The target is an ATPase from Bacteroidota, and the sequence used here may be a single domain of it.

Target sequence: MENKFKYTAEFEINASSKMIFPYLSTALGLKTWFADKVISEDEKRYDFIWDGRLQKAKKVAQKNNQYVKFEFAPEETETQKNNSYLEFSLQENEITQTSFLKVVDYSDTDSNDLQNMWKGLIENLREKVGA

Starting binder, an 88-residue minibinder: MTIEEKREALIQGLAEVHNRLFGSPDDDDPITAEDIRNHFKLDILDAMIARIEEKTGGAAASLERYVAGDMTAEEYFELLKEAKRDAQ

Backbone model:
């Protein structure tokens, strides 16, 4: 039996959504913090590489400065009907000029380390985006 | 050059390269100098200026080389990222 798990978390980032969003939505931006390599020639189809392992994805929705969603191609052994996906949403506090980043990570991973993994990734993102 | 002029060169460089590398032709809301000023603390900008001066002819010269095509957008972005990393 194959199970998918939905991880959801919110992170505060001291930057405007306009400054953050390219790091969430482009291959060049994503490769600075999210994966070892990110390759895309059309910003629609993506090769994400972690530890030499390739995962193919498509950008299936985008609203500039607000939202982006990636769906991952199923693996050959996968019997689950719904594909894994990754969703980033930004909401900016105009008074403080900070943003809340909501991450939704729907995948086969059920790991006590998932929160620690995302915390580490978001710290990398903060370093790349931040002053 | 004054420190204010150096800051302006760096700010313009940050906005220009960000728009070149990340910009969308369909989006008419590019990163502005004001967006950069609101984003970076002055002490970080000043530290970046110092690092760029150590590595090159300075923030204005680096921007001029990039604008002239003597440095690619990717090379200029990497110079700026390295300067920021070292400034922290």
């Amino acid at each position: 039996m194959e199970n998918k798990f939905k991880y959801t978390a919110e992170f505060e980032i001291n930057a405007s959504s306009k400054m953050i969003f390219p790091y969430l939505s482009t291959a060049l931006g994503l490769k600075t913090w999210f994966a070892d390599k990110v390759i895309s020639e059309d910003e629609k189809r993506y090769d994400f590489i972690w530890d030499g392992r390739l995962q193919k994805a498509k950008k299936v929705a985008q609203k500039n400065n607000q939202y982006v969603k990636f769906e991952f191609a199923p693996e050959e052994t996968e019997t689950q009907k719904n594909n894994s996906y990754l969703e980033f949403s930004l909401q900016e506090n105009e008074i403080t000029q900070t943003s809340f980043l909501k991450v939704v990570d729907y995948s086969d991973t059920d790991s006590n380390d998932l929160q620690n993994m995302w915390k580490g990734l978001i710290e990398n993102l903060r370093e790349k985006v931040g002053a | 050059m004054t420190i204010e002029e150096k800051r302006e060169a760096l700010i313009q460089g940050l906005a220009e390269v960000h728009n070149r590398l990340f910009g969308s032709p369909d989006d008419d809301d590019p990163i502005t100098a004001e967006d950069i000023r609101n984003h970076f603390k002055l002490d970080i900008l000043d530290a970046m200026i110092a690092r760029i001066e150590e590595k090159t002819g300075g923030a204005a010269a680096s921007l001029e080389r990039y604008v002239a095509g003597d440095m690619t957008a990717e090379e200029y972005f990497e110079l700026l990222k390295e300067a920021k990393r070292d400034a922290q």

The site combines a largely hydrophobic patch (target Met19, Pro22 and Leu28), the neighbouring Lys18, and the target's C-terminal stretch from Lys128 to Ala131. At the start, binder His18, Leu21, Phe22 and Ile36 cover the patch, Asp29 and Asp35 form salt bridges with target Lys18, and binder His39 and Lys84 hydrogen-bond to the C-terminal backbone.

Every structure here, and every verdict on whether a swap helps, hurts or preserves binding, is computed rather than measured. All swaps are in the binder, and each variant is built on and compared with the reference, the best design so far.

## Variant 1: positions 39 and 84

The His39Leu + Lys84His variant is predicted to bind far worse than the starting design. Leu39 still lies against target Ala15 and Met19, but its side chain cannot make histidine's hydrogen bond to the backbone of target Val129. His84 bonds to the target backbone at Glu127, whereas lysine reaches Lys128 and Gly130. A poorer hold on the C-terminal stretch is a plausible cause, and either swap could be responsible.

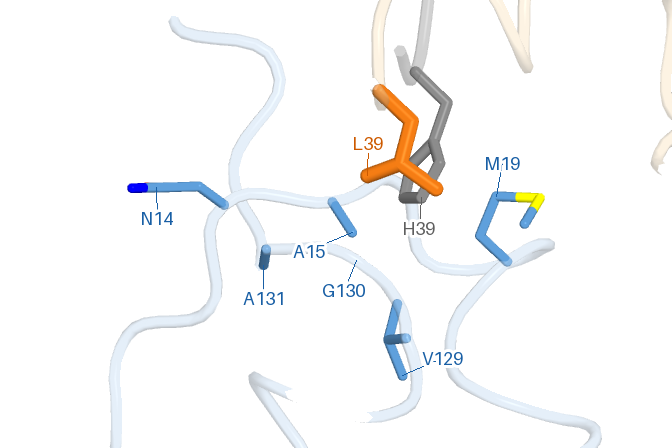
His39Leu near target Ala15, Met19, Val129 and Gly130, with the old side chain gray, the new one orange and target residues blue. Throughout, dashed lines are the polar contacts of just the one model drawn; some don't hold up in repeat predictions, and the text doesn't count them.

## Variant 2: positions 31 and 59

Introduced into the reference, Ile31Val + Ala59Ser produces a predicted gain in binding. The smaller loop residue Val31 rests against target Met19, where isoleucine meets target Lys18. Binder His18 also picks up target Met19 and binder Phe22 adds target Tyr23, though a few other contacts lapse. Position 59 stays out of the interface, so repacking around the patch is the likelier, but unisolated, explanation. Both swaps carry forward.

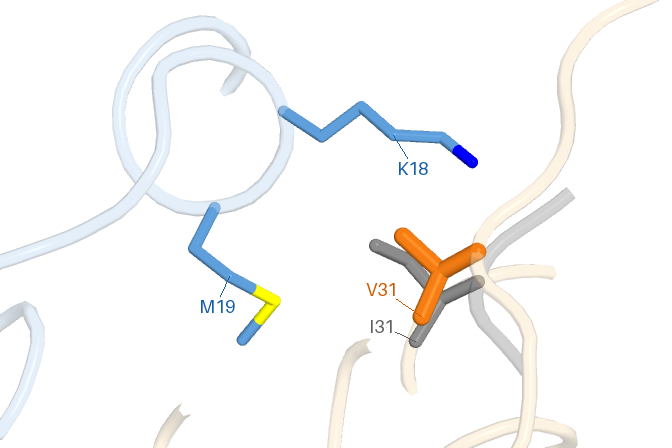
Ile31Val beside target Lys18 and Met19.

## Variant 3: positions 22 and 77

If the binder takes on Phe22Gln + Phe77Leu, its binding is expected to be severely impaired. Phe22 in helix 1 spans target Pro22, Tyr23 and Leu28, while glutamine keeps only Pro22. Phe77 in helix 5 covers target Tyr23, Leu28 and Thr32, while leucine keeps only Tyr23. Removing both rings probably leaves too much hydrophobic surface uncovered.

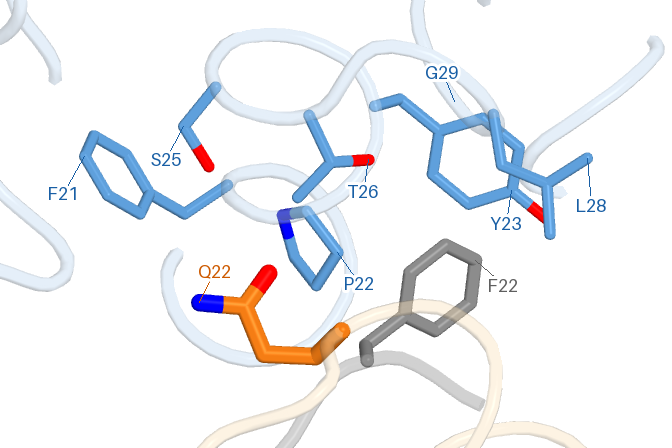
Phe22Gln near target Pro22, Tyr23, Thr26 and Leu28.

## Variant 4: position 52

The Ile52Val variant is predicted to bind about as well as the reference. Neither side chain at this helix 3 position holds a contact with the target. Elsewhere, binder Leu21 regains target Leu28 and binder His39 loses its packing against target Val129. The swap is not kept.

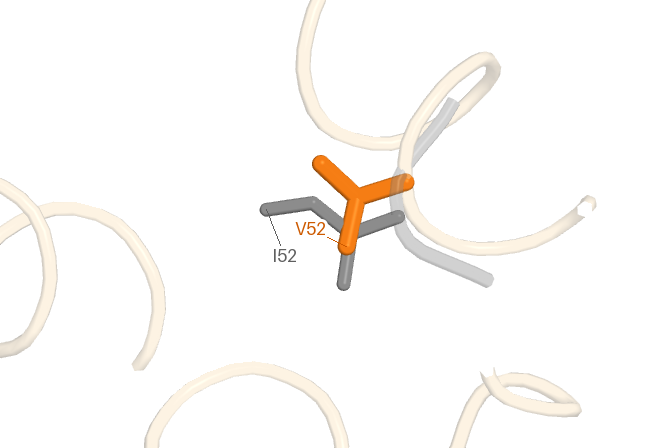
Ile52Val, with no target residue close enough to draw.

## Variant 5: positions 17 and 44

Added to the reference, Val17Leu + Ile44Met produces a gain in computed binding. Neither position, in helices 1 and 3 respectively, steadily touches the target before or after. The one new contact is between binder Leu21 and target Leu28. The swaps may adjust the binder's internal packing, but the contacts do not establish a cause. Both carry forward.

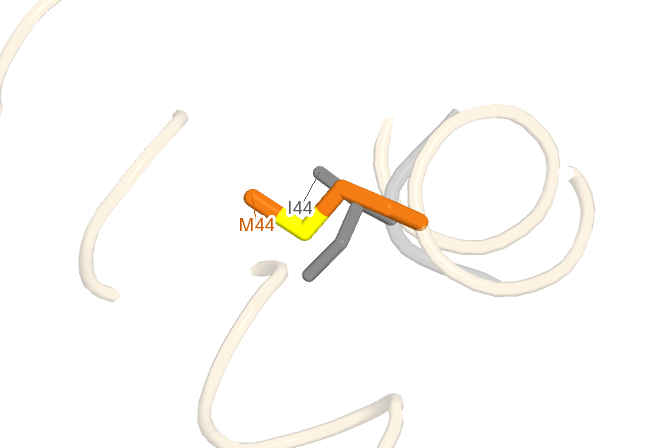
Ile44Met, with no target residue within drawing range.

## Variant 6: positions 22 and 39

With Phe22Val + His39Val, engagement with the target is expected to fall sharply. Val22 keeps target Pro22 and Tyr23 but falls short of Leu28. Val39, in helix 2, keeps target Met19 but gives up both the packing and the hydrogen bond at target Val129. New contacts elsewhere apparently cannot offset the shorter reach and the missing polar group.

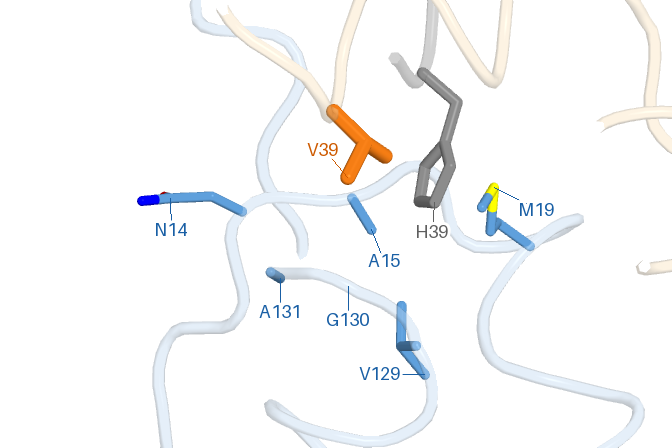
His39Val near target Ala15, Met19, Val129 and Gly130.

## Variant 7: position 43

For the Asp43Asn variant, predicted binding is about the same. This helix 3 residue has no lasting target contact in either form, so its charge seems to matter little. The reference stands.

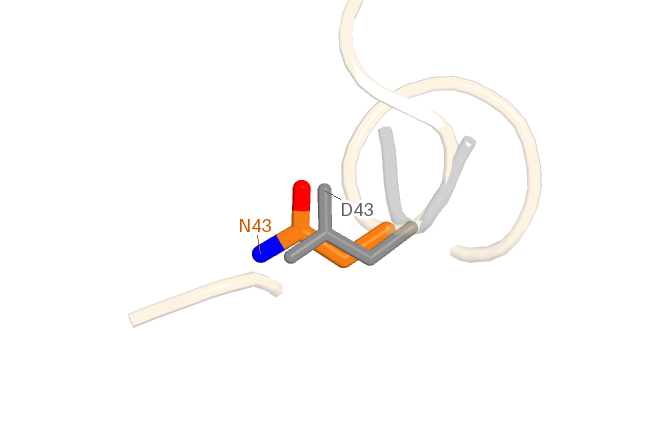
Asp43Asn, with no target residue near enough to show.

## Variant 8: positions 30 and 35

Introduced into the reference, Pro30Val + Asp35Gly produces a predicted loss in binding. Target Lys18 loses its backbone hydrogen bond with binder position 30 and its salt bridges with binder Asp35 and Asp29, the latter turning to target Asn64 and Asn65. Glycine removes an acid, and replacing proline may loosen the loop, so both could contribute.

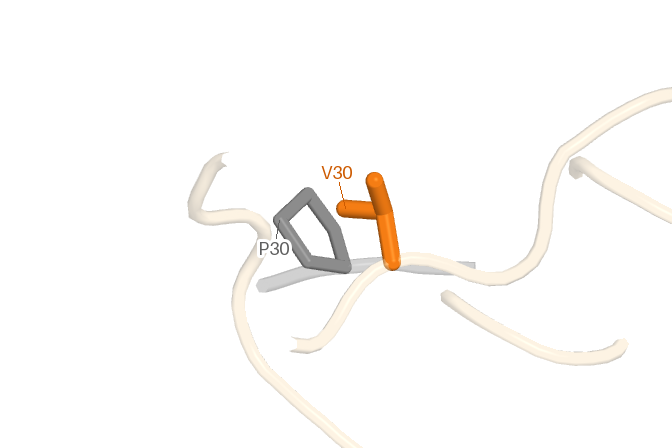
Pro30Val, with no target residue close enough to appear.

## Variant 9: positions 35 and 40

If the binder takes on Asp35Phe + Phe40Arg, its binding is expected to be far weaker. In the reference, Asp35 pairs with target Lys18 and Phe40 only grazes target Gly130. The variant cannot be placed reliably on the target, so its contacts are unknown. Removing an acid and adding a positive charge may suit this lysine-bearing site poorly.

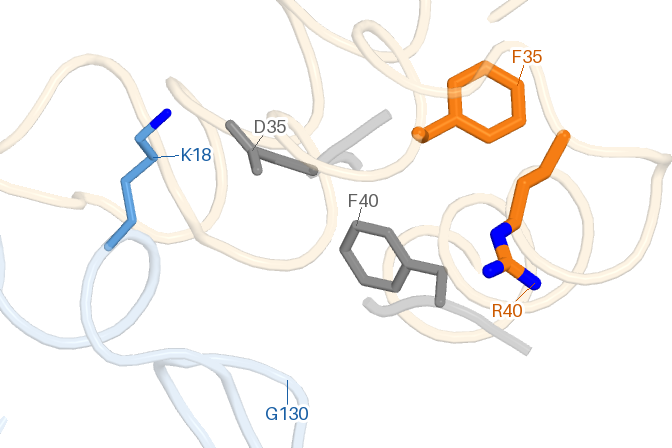
Asp35Phe + Phe40Arg laid onto the reference pose, with target Lys18 and Gly130.

## Variant 10: positions 29 and 39

The Asp29Glu + His39Asn variant binds worse in the prediction. Glu29 keeps the negative charge yet loses the salt bridge to target Lys18, which suggests that length matters in this loop. Asn39 retains target Met19 but, although polar, loses the hydrogen bond and packing at target Val129. Either loss could explain the drop.

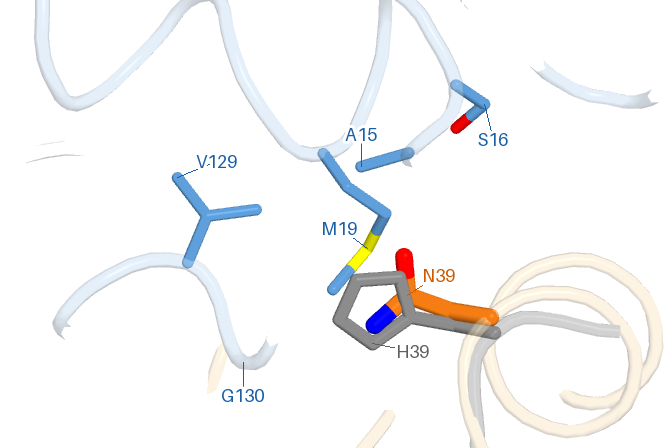
His39Asn near target Ala15, Met19 and Val129.

## Variant 11: positions 29 and 40

Placed in the reference, Asp29Thr + Phe40Glu produces a large loss in modelled binding. Thr29 hydrogen-bonds to target Asn65 in place of the salt bridge to target Lys18, and Glu40 finds no stable partner. Binder Ala73 also leaves target Leu28, and binder Phe77 leaves target Tyr23. Phe40 may matter more than its light contact suggests, though its share cannot be separated.

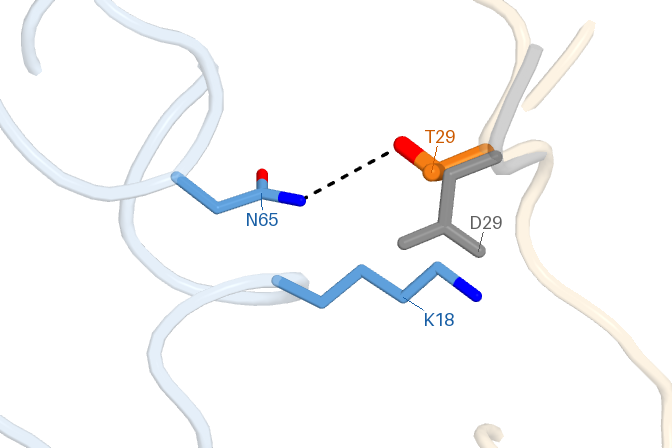
Asp29Thr with target Lys18 and Asn65.

## Variant 12: position 24

If the binder takes on Ser24Ala, its binding is expected to be preserved. Neither loop residue engages the target consistently in this pose, so the hydroxyl appears dispensable here. The reference keeps serine.

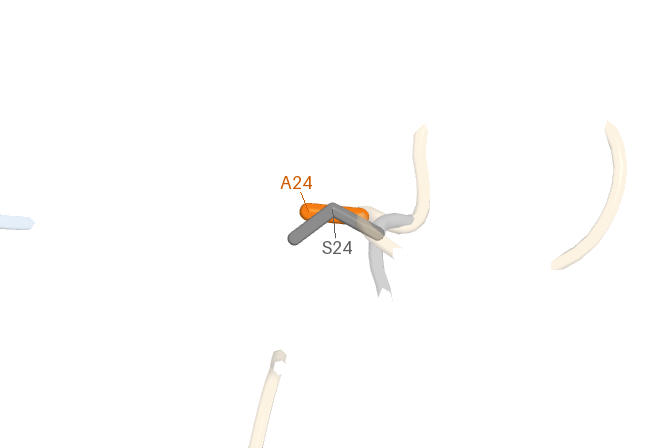
Ser24Ala, with no target residue in drawing range.

## Variant 13: positions 18 and 84

The His18Phe + Lys84Phe variant is predicted to bind about the same. Phe18 extends histidine's contact with target Met19 to Pro22 and Tyr23, while Phe84 forfeits lysine's hydrogen bond to the backbone of target Ala131. A gain and a loss may cancel, or both may be minor. Neither swap is kept.

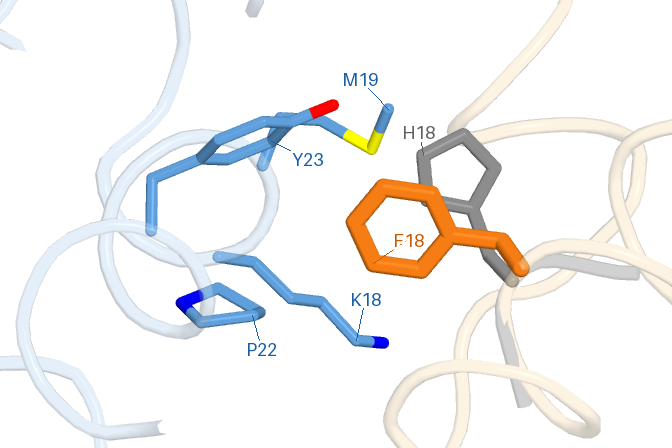
His18Phe beside target Lys18, Met19, Pro22 and Tyr23.

## Variant 14: positions 18 and 76

Introduced into the reference, His18Tyr + Tyr76Ala produces no net change in predicted binding. Tyr18 sits against target Met19 as histidine does, and Ala76 gives up only a glancing contact with target Tyr23. Binder Val31 slips off target Lys18 at no evident cost. The reference is unchanged.

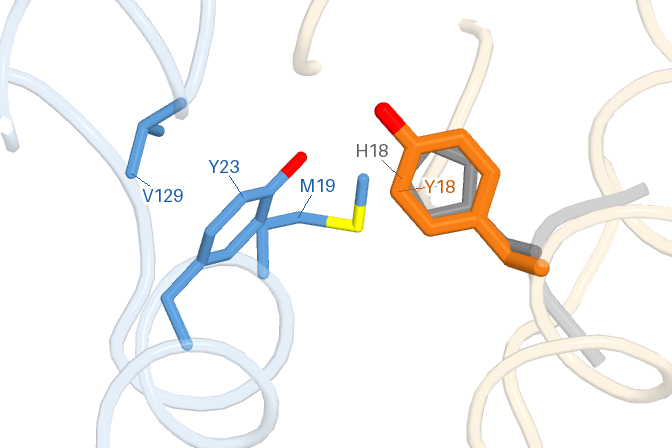
His18Tyr near target Met19, Tyr23 and Val129.

## Variant 15: position 81

If the binder takes on Lys81Glu, its binding is expected to be enhanced. Lys81 in helix 5 has no steady partner, whereas glutamate lies against target Lys128 and forms a salt bridge with it. The pose shifts: binder Phe22 trades target Tyr23 and Leu28 for Thr26 and a backbone hydrogen bond to Asn64, and binder Ser24 also meets target Asn64. This single swap earns the credit, probably through charge complementarity, and carries forward.

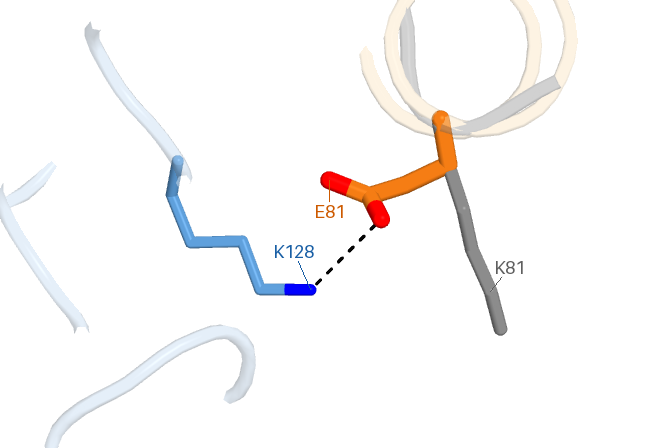
Lys81Glu with target Lys128, the old binder laid onto the new pose.

## Variant 16: position 36

The Ile36Arg variant is predicted to bind far worse. Arginine in helix 2 still touches target Met19, but the pose moves. Binder Phe22 loses target Thr26, and binder Ser24 and Asp27 both lose target Asn64. A long, charged side chain probably cannot fit this hydrophobic spot without displacing the binder.

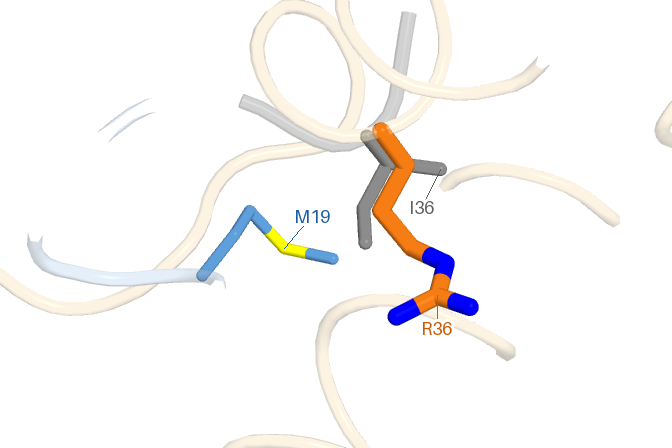
Ile36Arg with target Met19, the old binder laid onto the new pose.

## Variant 17: positions 18 and 35

Added to the reference, His18Leu + Asp35Gln produces no net change in computed binding. Leu18 keeps target Met19, and Gln35 replaces the salt bridge to target Lys18 with a hydrogen bond and packing, so a neutral polar partner seems adequate here. Binder Ile36 loses target Met19, while helix 5 gains contacts with target Pro22 and Leu28. Neither swap is kept.

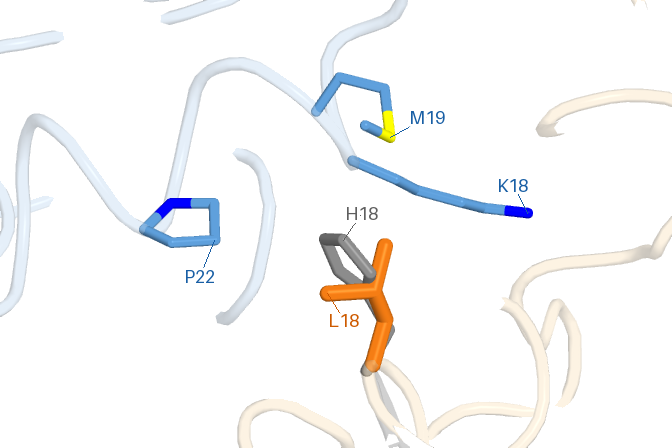
His18Leu near target Lys18, Met19 and Pro22.

## Variant 18: positions 22 and 74

With Phe22Leu + Glu74Lys, binding is expected to be impaired. The pose shifts, and Leu22 covers target Pro22, Tyr23 and Leu28 but leaves Thr26. Target Asn64 loses its contacts with binder positions 22, 24 and 27. Glu74 only brushes target Leu28, and lysine holds no contact there. The lost contacts may explain the drop, though the charge reversal cannot be excluded.

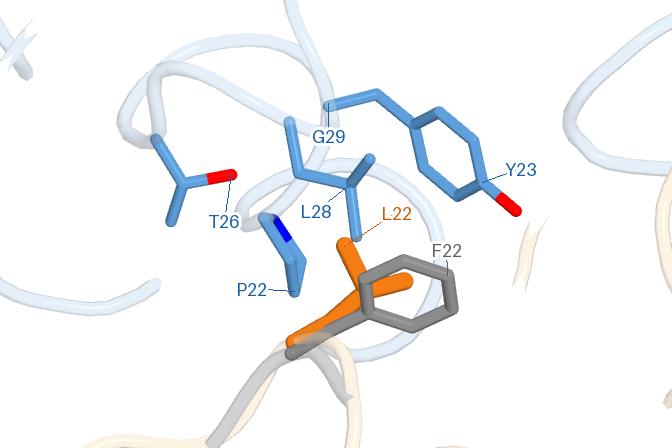
Phe22Leu near target Pro22, Tyr23, Thr26 and Leu28, the old binder laid onto the new pose.

## The best design

The best design is variant 15, carrying Val17Leu + Ile31Val + Ile44Met + Ala59Ser + Lys81Glu. It is predicted to bind far better than the start, with a confidently modelled interface.

Final sequence: MTIEEKREALIQGLAELHNRLFGSPDDDDPVTAEDIRNHFKLDMLDAMIARIEEKTGGSAASLERYVAGDMTAEEYFELLEEAKRDAQ

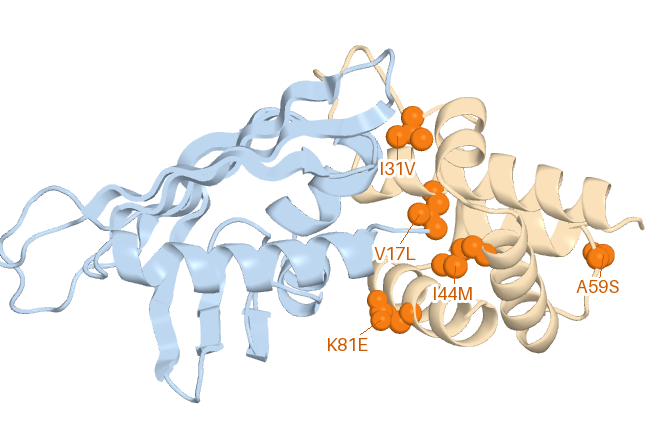
The final complex, with the target pale blue, the binder pale orange and side chains that differ from the start as orange spheres.

## What this target wants

The predictions favor a hydrophobic centre flanked by polar anchors. In the centre, they favor aromatic binder Phe22 and Phe77 over the target surface from Pro22 to Gly29, and a compact hydrophobic residue such as binder Ile36 against target Met19. Binder position 18 is more forgiving, accepting phenylalanine, tyrosine or leucine in the pairs tried.

On the flanks, they favor a partner for each of two target lysines. Target Lys18 is served by binder Asp29, the Pro30 backbone, and aspartate or glutamine at binder position 35. Target Lys128 is served by binder Glu81. Binder His39 combines packing with a hydrogen bond to the backbone of target Val129, which leucine, valine and asparagine all miss.

The clearest thing to avoid is arginine at binder position 36. The predictions also disfavor shrinking binder Phe22 or Phe77, replacing His39, putting a charge at position 40, and stripping target Lys18 of its partners, although these lessons all rest on paired swaps.